The target is an MmcQ/YjbR family DNA-binding protein from Bacteroidota.

Target sequence: MTLEDLRQTCISLPHVTEDVKYGTDLCFSIGNKIFCGTRIEGPFRTGIKCEESDFAHLVEREGIVPMPRLSKTFWIRIEKANSLTPAEWKNYLRKSYALVLSTLPLKVRQSLK

Starting nanobody, numbered sequentially along the chain: EVQLVESGGGLVQAGGSLRLFCAASGFSISDYLMAWLRQAPGKRREWVAYITRTRYTLYADSVRDRFTISRDNAKNTVSLQMNSLKPEDTAIYFCAAVDPYEDHSDRGDFGADHWGQGTQVTVSS

Every structure here is computed, and every binding outcome is judged from those models rather than measured.

Is the binder mutation Pro100Asn deleterious to binding of the target?

Prediction: Yes, severely. Pro100, in CDR3, rests against target Glu41, and with asparagine there the nanobody cannot be placed reliably on the target. Proline restricts the backbone, so its ring may help shape the loop as well as provide a contact. The starting design is kept.

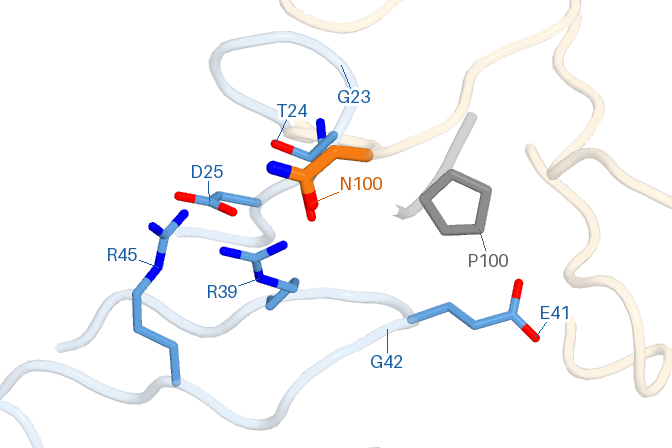
Pro100Asn laid onto the earlier pose, with the old side chain gray, the new one orange, and target residues, including Arg39, Glu41 and Gly42, blue. Each close-up shows one of several predicted models, with close polar atoms joined by dashes; only those that persist from model to model count as bonds in the text.

Relative to the starting design, is Tyr50Gln + Val98Lys a tighter or a looser binder?

Prediction: Much looser. Binder Tyr50 in CDR2 covers target Val20 and Ile40, while binder Val98 in CDR3 meets target Gly23. The variant has no dependable bound arrangement. Removing an aromatic ring from a hydrophobic patch and bringing a charge into the interface could both be costly, but their effects are not separated. Neither is kept.

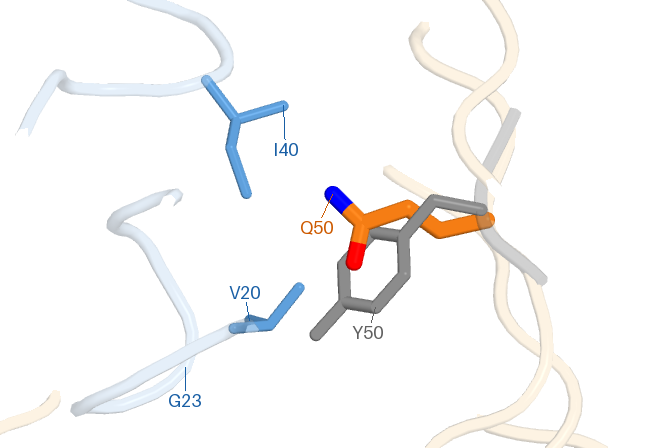
Tyr50Gln beside target Val20, Gly23 and Ile40.

Is binding to the target diminished in the Arg55Gly + His104Lys variant?

Prediction: No; it is enhanced. Binder position 55 in CDR2 makes no lasting contact as either residue. In CDR3, Lys104 lies against target Tyr22 and Thr24, as the histidine did, and binder Pro100 gains a backbone hydrogen bond to target Arg39. The loop may settle better with a flexible lysine, though this comparison alone cannot credit either mutation. Both are carried forward.

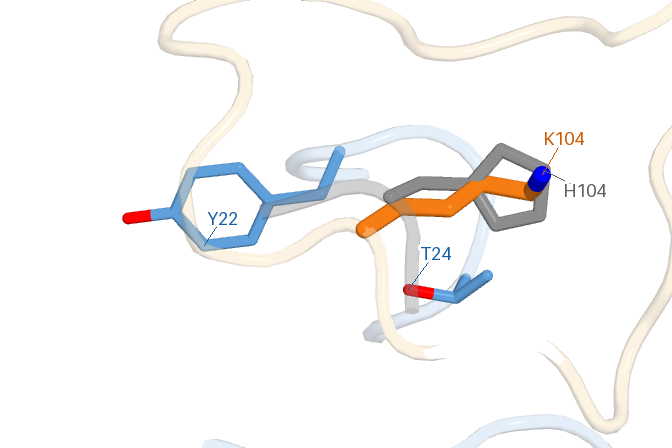
His104Lys with target Tyr22 and Thr24.

Is the Lys104His variant worth pursuing for binding?

Prediction: No, it binds worse than the best design so far. Restoring histidine while keeping Gly55 isolates binder position 104 and shows that lysine is preferred there. Both side chains touch target Tyr22 and Thr24, and the histidine variant even regains a hydrogen bond between the backbones of binder Asp109 and target Tyr22, so the contacts do not explain the preference. Lys104 stays.

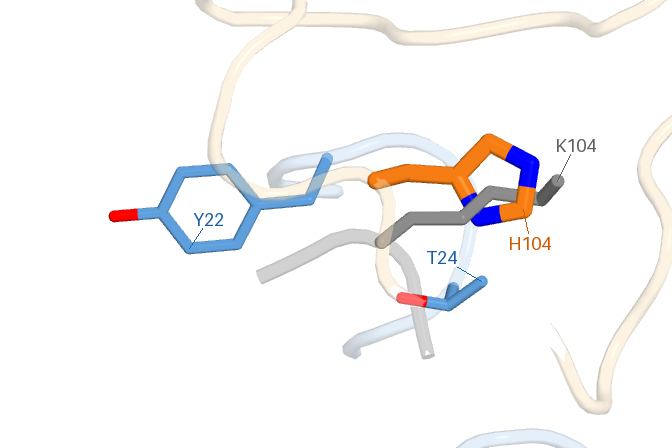
Lys104His with target Tyr22 and Thr24.

With Thr52His, does the binder become less sticky toward the target?

Prediction: Yes, far less sticky. The small Thr52 in CDR2 sits against target Glu41, and histidine leaves the docking uncertain. Its ring may be too bulky where neighboring binder Arg53 also grips that glutamate. Threonine is retained.

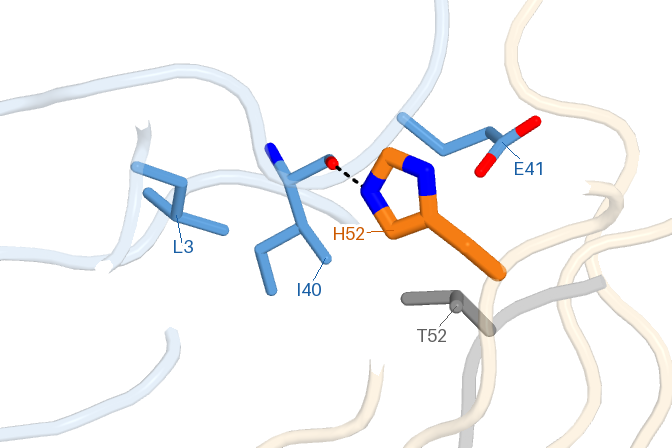
Thr52His near target Leu3, Ile40 and Glu41.

Is Asp99His deleterious to binding of the target?

Prediction: Yes, strongly. Asp99 in CDR3 only grazes target Thr24, and histidine makes no consistent contact. The larger changes are next door: binder Pro100 loses its hydrogen bond to target Arg39 and its packing against Glu41, and binder Tyr101 leaves target Gly42. A new backbone hydrogen bond from binder Glu102 to target Arg39 does not compensate. Asp99 may support the shape of the loop, and it stays.

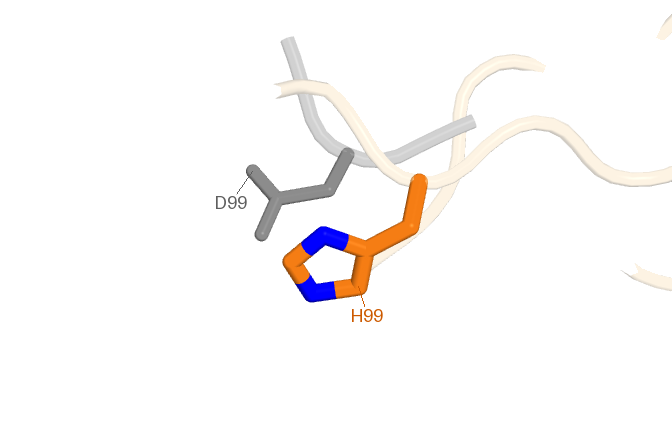
Asp99His, with no target residue near enough to be drawn.

Relative to the best design so far, is Pro100Thr + Ser105Trp a tighter or a looser binder?

Prediction: Far looser. In CDR3, Pro100 engages target Arg39 and Glu41, and Ser105 touches target Tyr22. Replacing both gives no convincing complex. Losing proline could be enough, given the Pro100Asn result, so the effect of the large tryptophan remains unknown. The pair is dropped.

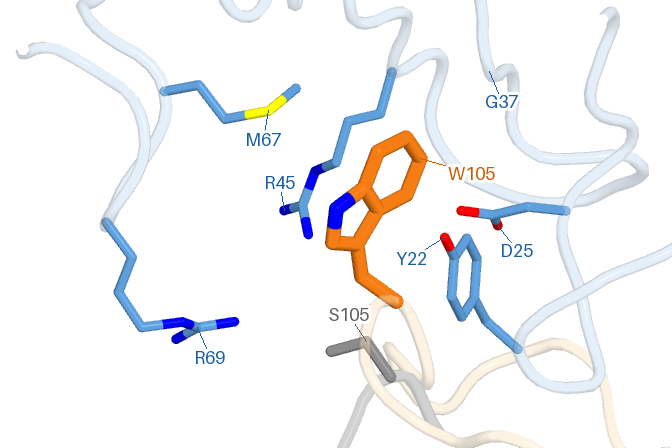
Ser105Trp among target residues including Tyr22, Asp25, Arg45 and Arg69.

Is binding to the target diminished in the Leu58Gln variant?

Prediction: Yes, greatly. Leu58 in CDR2 nestles against target Leu26 and Ile40, and with glutamine the model finds no reliable placement. A polar amide is probably a poor partner for these two hydrophobic side chains. Leucine remains.

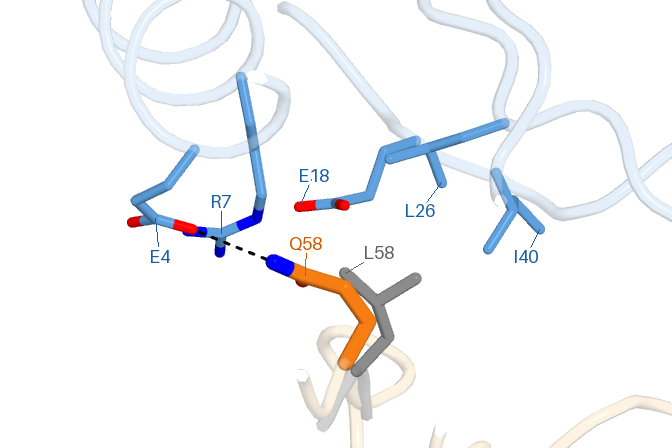
Leu58Gln with target Leu26, Ile40 and nearby charged residues.

Is the Leu58Val + Asp109Ser variant worth pursuing for binding?

Prediction: No, it binds much worse. The bound arrangement is again unresolved. Valine keeps binder position 58 hydrophobic but may be too short to reach target Leu26 and Ile40. Asp109 in CDR3 only brushes target Tyr22, yet it could matter to the loop's structure, so valine cannot take the blame alone. Neither mutation is kept.

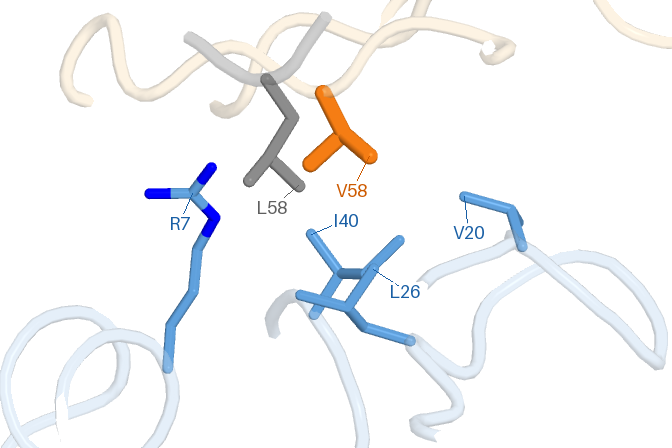
Leu58Val with target Arg7, Val20, Leu26 and Ile40.

With Leu33Phe + Pro100Leu, does the binder become less sticky toward the target?

Prediction: Yes, much less sticky. Leu33 in CDR1 contacts target Ile40, and binder Pro100 meets the flanking target residues Arg39 and Glu41. Although both replacements are hydrophobic, no trustworthy complex emerges. The larger side chains may crowd this stretch, or the loop may miss proline's rigidity. Both are set aside.

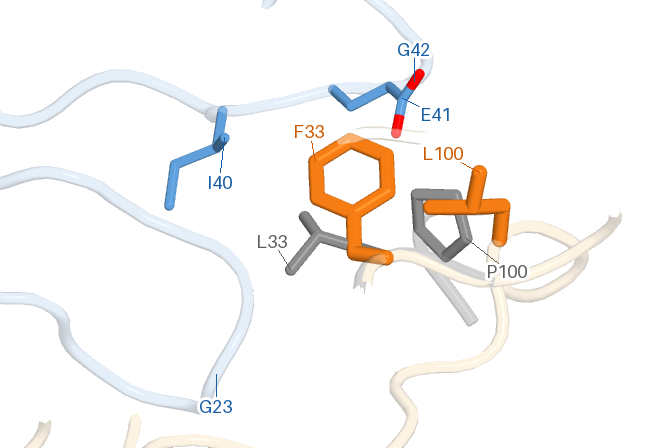
Leu33Phe + Pro100Leu laid onto the earlier pose, with target Gly23, Ile40, Glu41 and Gly42.

Is Tyr56His deleterious to binding of the target?

Prediction: Yes, highly deleterious. Tyr56 in CDR2 lies on Leu3 and Glu4 of a target helix and hydrogen bonds to that glutamate. With histidine, the nanobody's position becomes uncertain. The smaller ring probably cannot supply both the packing surface and the reach of tyrosine's hydroxyl. Tyr56 is kept.

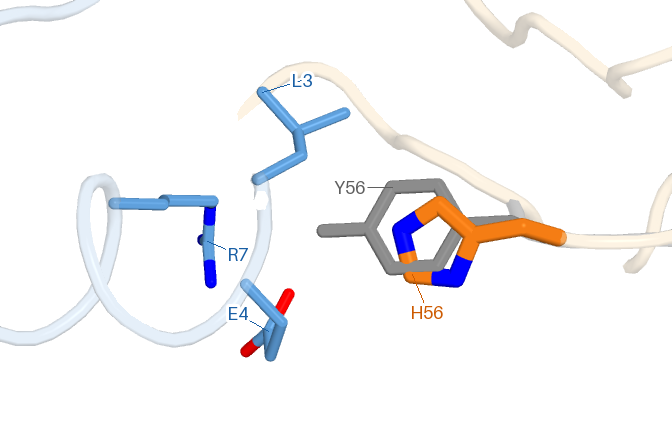
Tyr56His beside target Leu3, Glu4 and Arg7.

Relative to the best design so far, is Tyr101Glu a tighter or a looser binder?

Prediction: Tighter. Tyr101 in CDR3 rests on target Gly42 and Pro43, whereas glutamate only skims those residues and Arg39. Its neighbors do more, however: binder Glu102 gains a backbone hydrogen bond to target Arg39, and binder Asp103 forms a salt bridge with target Arg45. Binder Val98 loses its packing against target Gly23. A more acidic loop plausibly suits the two arginines well enough to outweigh the lost packing. Glu101 is carried forward.

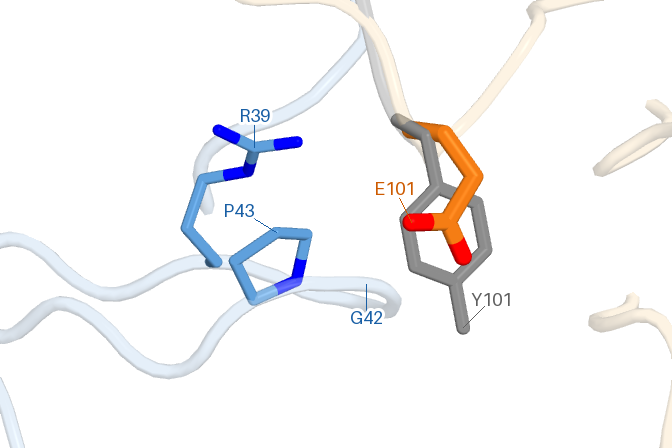
Tyr101Glu with target Arg39, Gly42 and Pro43.

Is binding to the target diminished in the Pro100Ala variant?

Prediction: Yes, sharply. In the more acidic loop, binder Pro100 still contacts target Arg39 and Glu41, and alanine yields no credible docking. Because alanine is small and nonpolar, bulk or polarity alone cannot explain all the losses at this position. The proline ring itself seems to matter, and it stays.

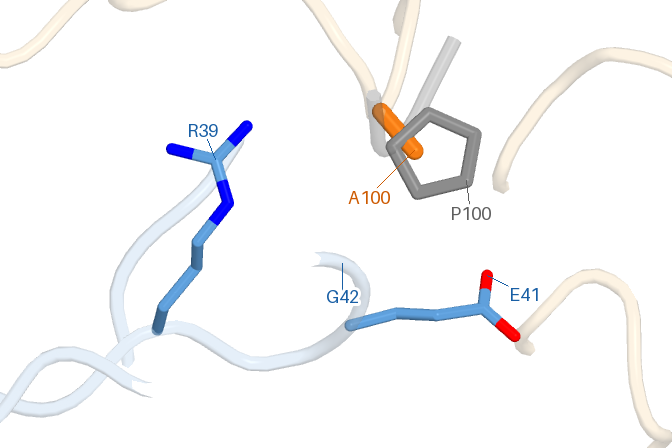
Pro100Ala with target Arg39, Glu41 and Gly42.

Is the Gly108Asp + Phe110Asn variant worth pursuing for binding?

Prediction: No, it binds worse. In CDR3, position 108 has no stable contact before or after, while Asn110 gives up phenylalanine's contact with target Gly23. Target Tyr22 also loses its packing with binder Ser105 and its backbone hydrogen bond with binder Gly111. Together these losses seem to outweigh a new salt bridge from binder Asp106 to target Arg69. The pair is not adopted.

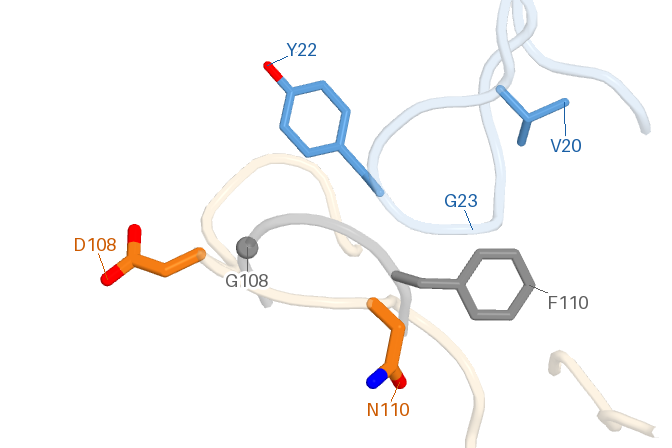
Gly108Asp + Phe110Asn with target Val20, Tyr22 and Gly23.

With Glu101Asp + Phe110Trp, does the binder become less sticky toward the target?

Prediction: Yes, less sticky. Binder Asp101 keeps the same light contacts as glutamate, and Trp110 reaches target Val20 as well as Gly23. That glycine gains packing from binder Val98 but loses it from binder Tyr50. The larger ring may displace its neighbors, or the shorter acid may place its charge less well; the contacts do not settle it. Glu101 and Phe110 remain.

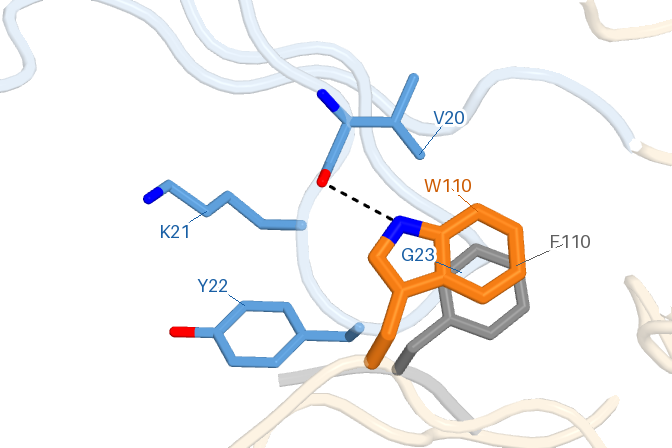
Phe110Trp beside target Val20, Lys21, Tyr22 and Gly23.

Is Lys104Trp deleterious to binding of the target?

Prediction: Yes, very much so. Binder Lys104 now leans on target Thr24 alone, and tryptophan touches both Thr24 and Tyr22, so lost contacts cannot account for the result. Since histidine also fares worse than lysine, flexibility or a positive charge within this acidic loop may count for more than a ring's added surface. Lysine is retained.

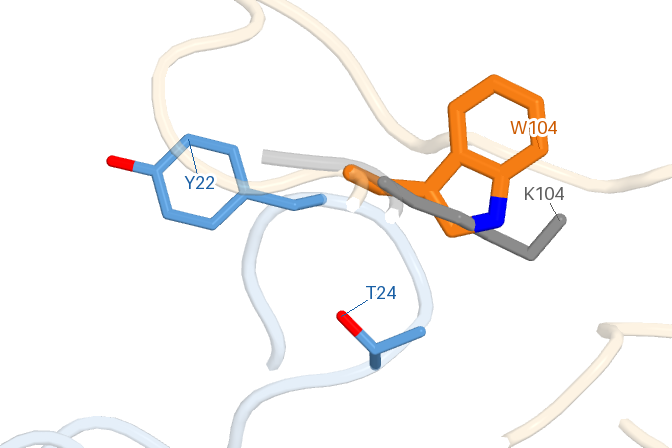
Lys104Trp with target Tyr22 and Thr24.

Relative to the best design so far, is Arg53Gln + Asp99Tyr a tighter or a looser binder?

Prediction: Much looser. Arg53 in CDR2 holds target Glu41 through packing, a backbone hydrogen bond and a salt bridge, while binder Asp99 lightly touches target Thr24. The variant cannot be docked with confidence. Glutamine cannot form the salt bridge, but replacing Asp99 with histidine is already costly alone, so either mutation could be responsible. Both are discarded.

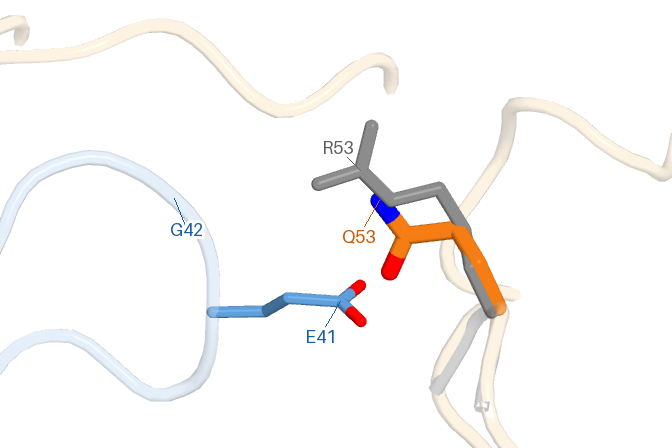
Arg53Gln laid onto the earlier pose, with target Glu41 and Gly42.

Is binding to the target diminished in the Val98Tyr variant?

Prediction: No; it is enhanced. In the best design so far, Val98 in CDR3 hardly reaches target Gly23 and Thr24. Tyrosine packs against both, and binder Leu33 also gains contact with Thr24. Glycine leaves its backbone exposed, which likely suits a broad, flat ring. The gain comes even though binder Lys104, Ser105 and Phe110 lose their packing against target Thr24, Tyr22 and Gly23, respectively. Tyr98 is carried forward.

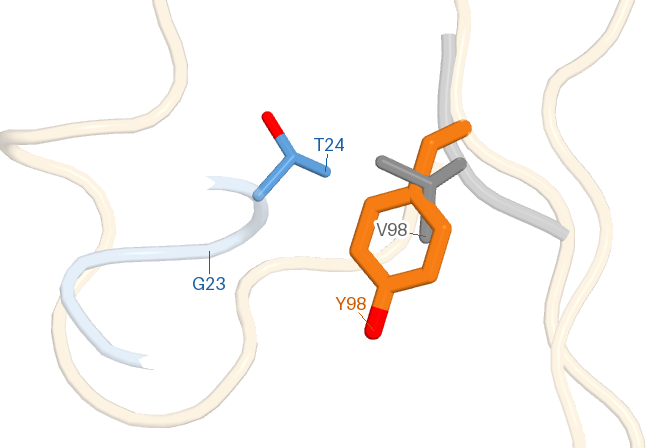
Val98Tyr with target Gly23 and Thr24.

Is the Thr54Ala + Ser105Tyr variant worth pursuing for binding?

Prediction: No, it binds worse. Position 54 in CDR2 makes only glancing contact with target Glu41 either way. In CDR3, Ser105 just reaches target Arg45, whereas Tyr105 lies against target Tyr22, and binder Asp103 adds a salt bridge to target Arg39. These apparent gains leave the decline unexplained, and neither mutation is kept.

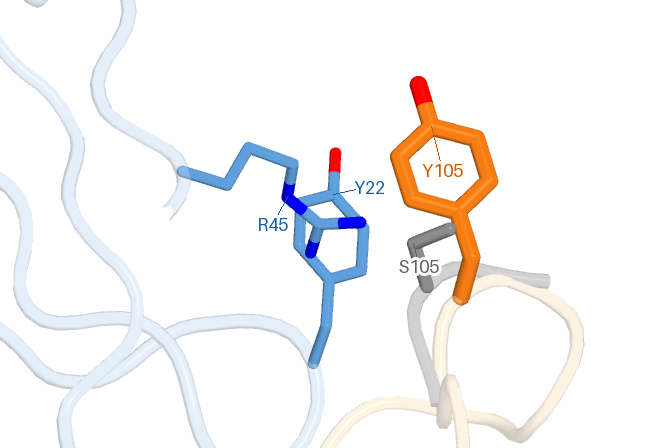
Ser105Tyr with target Tyr22 and Arg45.

The best design overall carries Arg55Gly + Val98Tyr + Tyr101Glu + His104Lys. It is predicted to bind far better than the starting nanobody, and its interface is modelled with confidence.

Final sequence: EVQLVESGGGLVQAGGSLRLFCAASGFSISDYLMAWLRQAPGKRREWVAYITRTGYTLYADSVRDRFTISRDNAKNTVSLQMNSLKPEDTAIYFCAAYDPEEDKSDRGDFGADHWGQGTQVTVSS

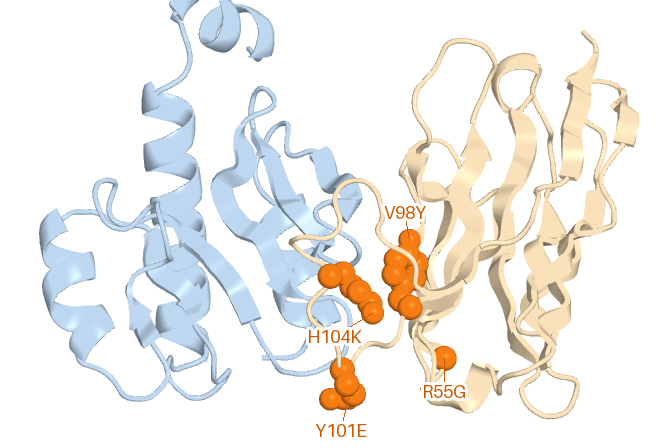
The final complex, with the target pale blue, the binder pale orange and the side chains that differ from the start as orange spheres.

Against this target, the predictions favor preserving the binder's CDR2 contacts. Tyr50 and Leu58, helped by Leu33 in CDR1, provide hydrophobic cover for target Val20, Leu26 and Ile40. A small Thr52 and a positive Arg53 meet target Glu41, and Tyr56 offers a ring and a hydroxyl to target Leu3 and Glu4. Single mutations support the choices at binder positions 52, 56 and 58, while the evidence at 33, 50 and 53 comes only from pairs. Framework Trp47 and Arg64 contact target Asp19 and Glu18, respectively, but are untested.

In CDR3, the predictions favor tyrosine at 98 over target Gly23 and Thr24, aspartate at 99 and proline at 100, probably for loop shape, and an acidic stretch from 101 to 103 facing target Arg39 and Arg45. Lysine is preferred to either ring tried at binder position 104, although it no longer packs against the target in the final model. The changes to avoid are replacing binder Asp99 or Pro100, making position 58 polar, enlarging 52, shortening 56, and adding bulk merely to gain contacts, since more contact does not reliably mean better predicted binding.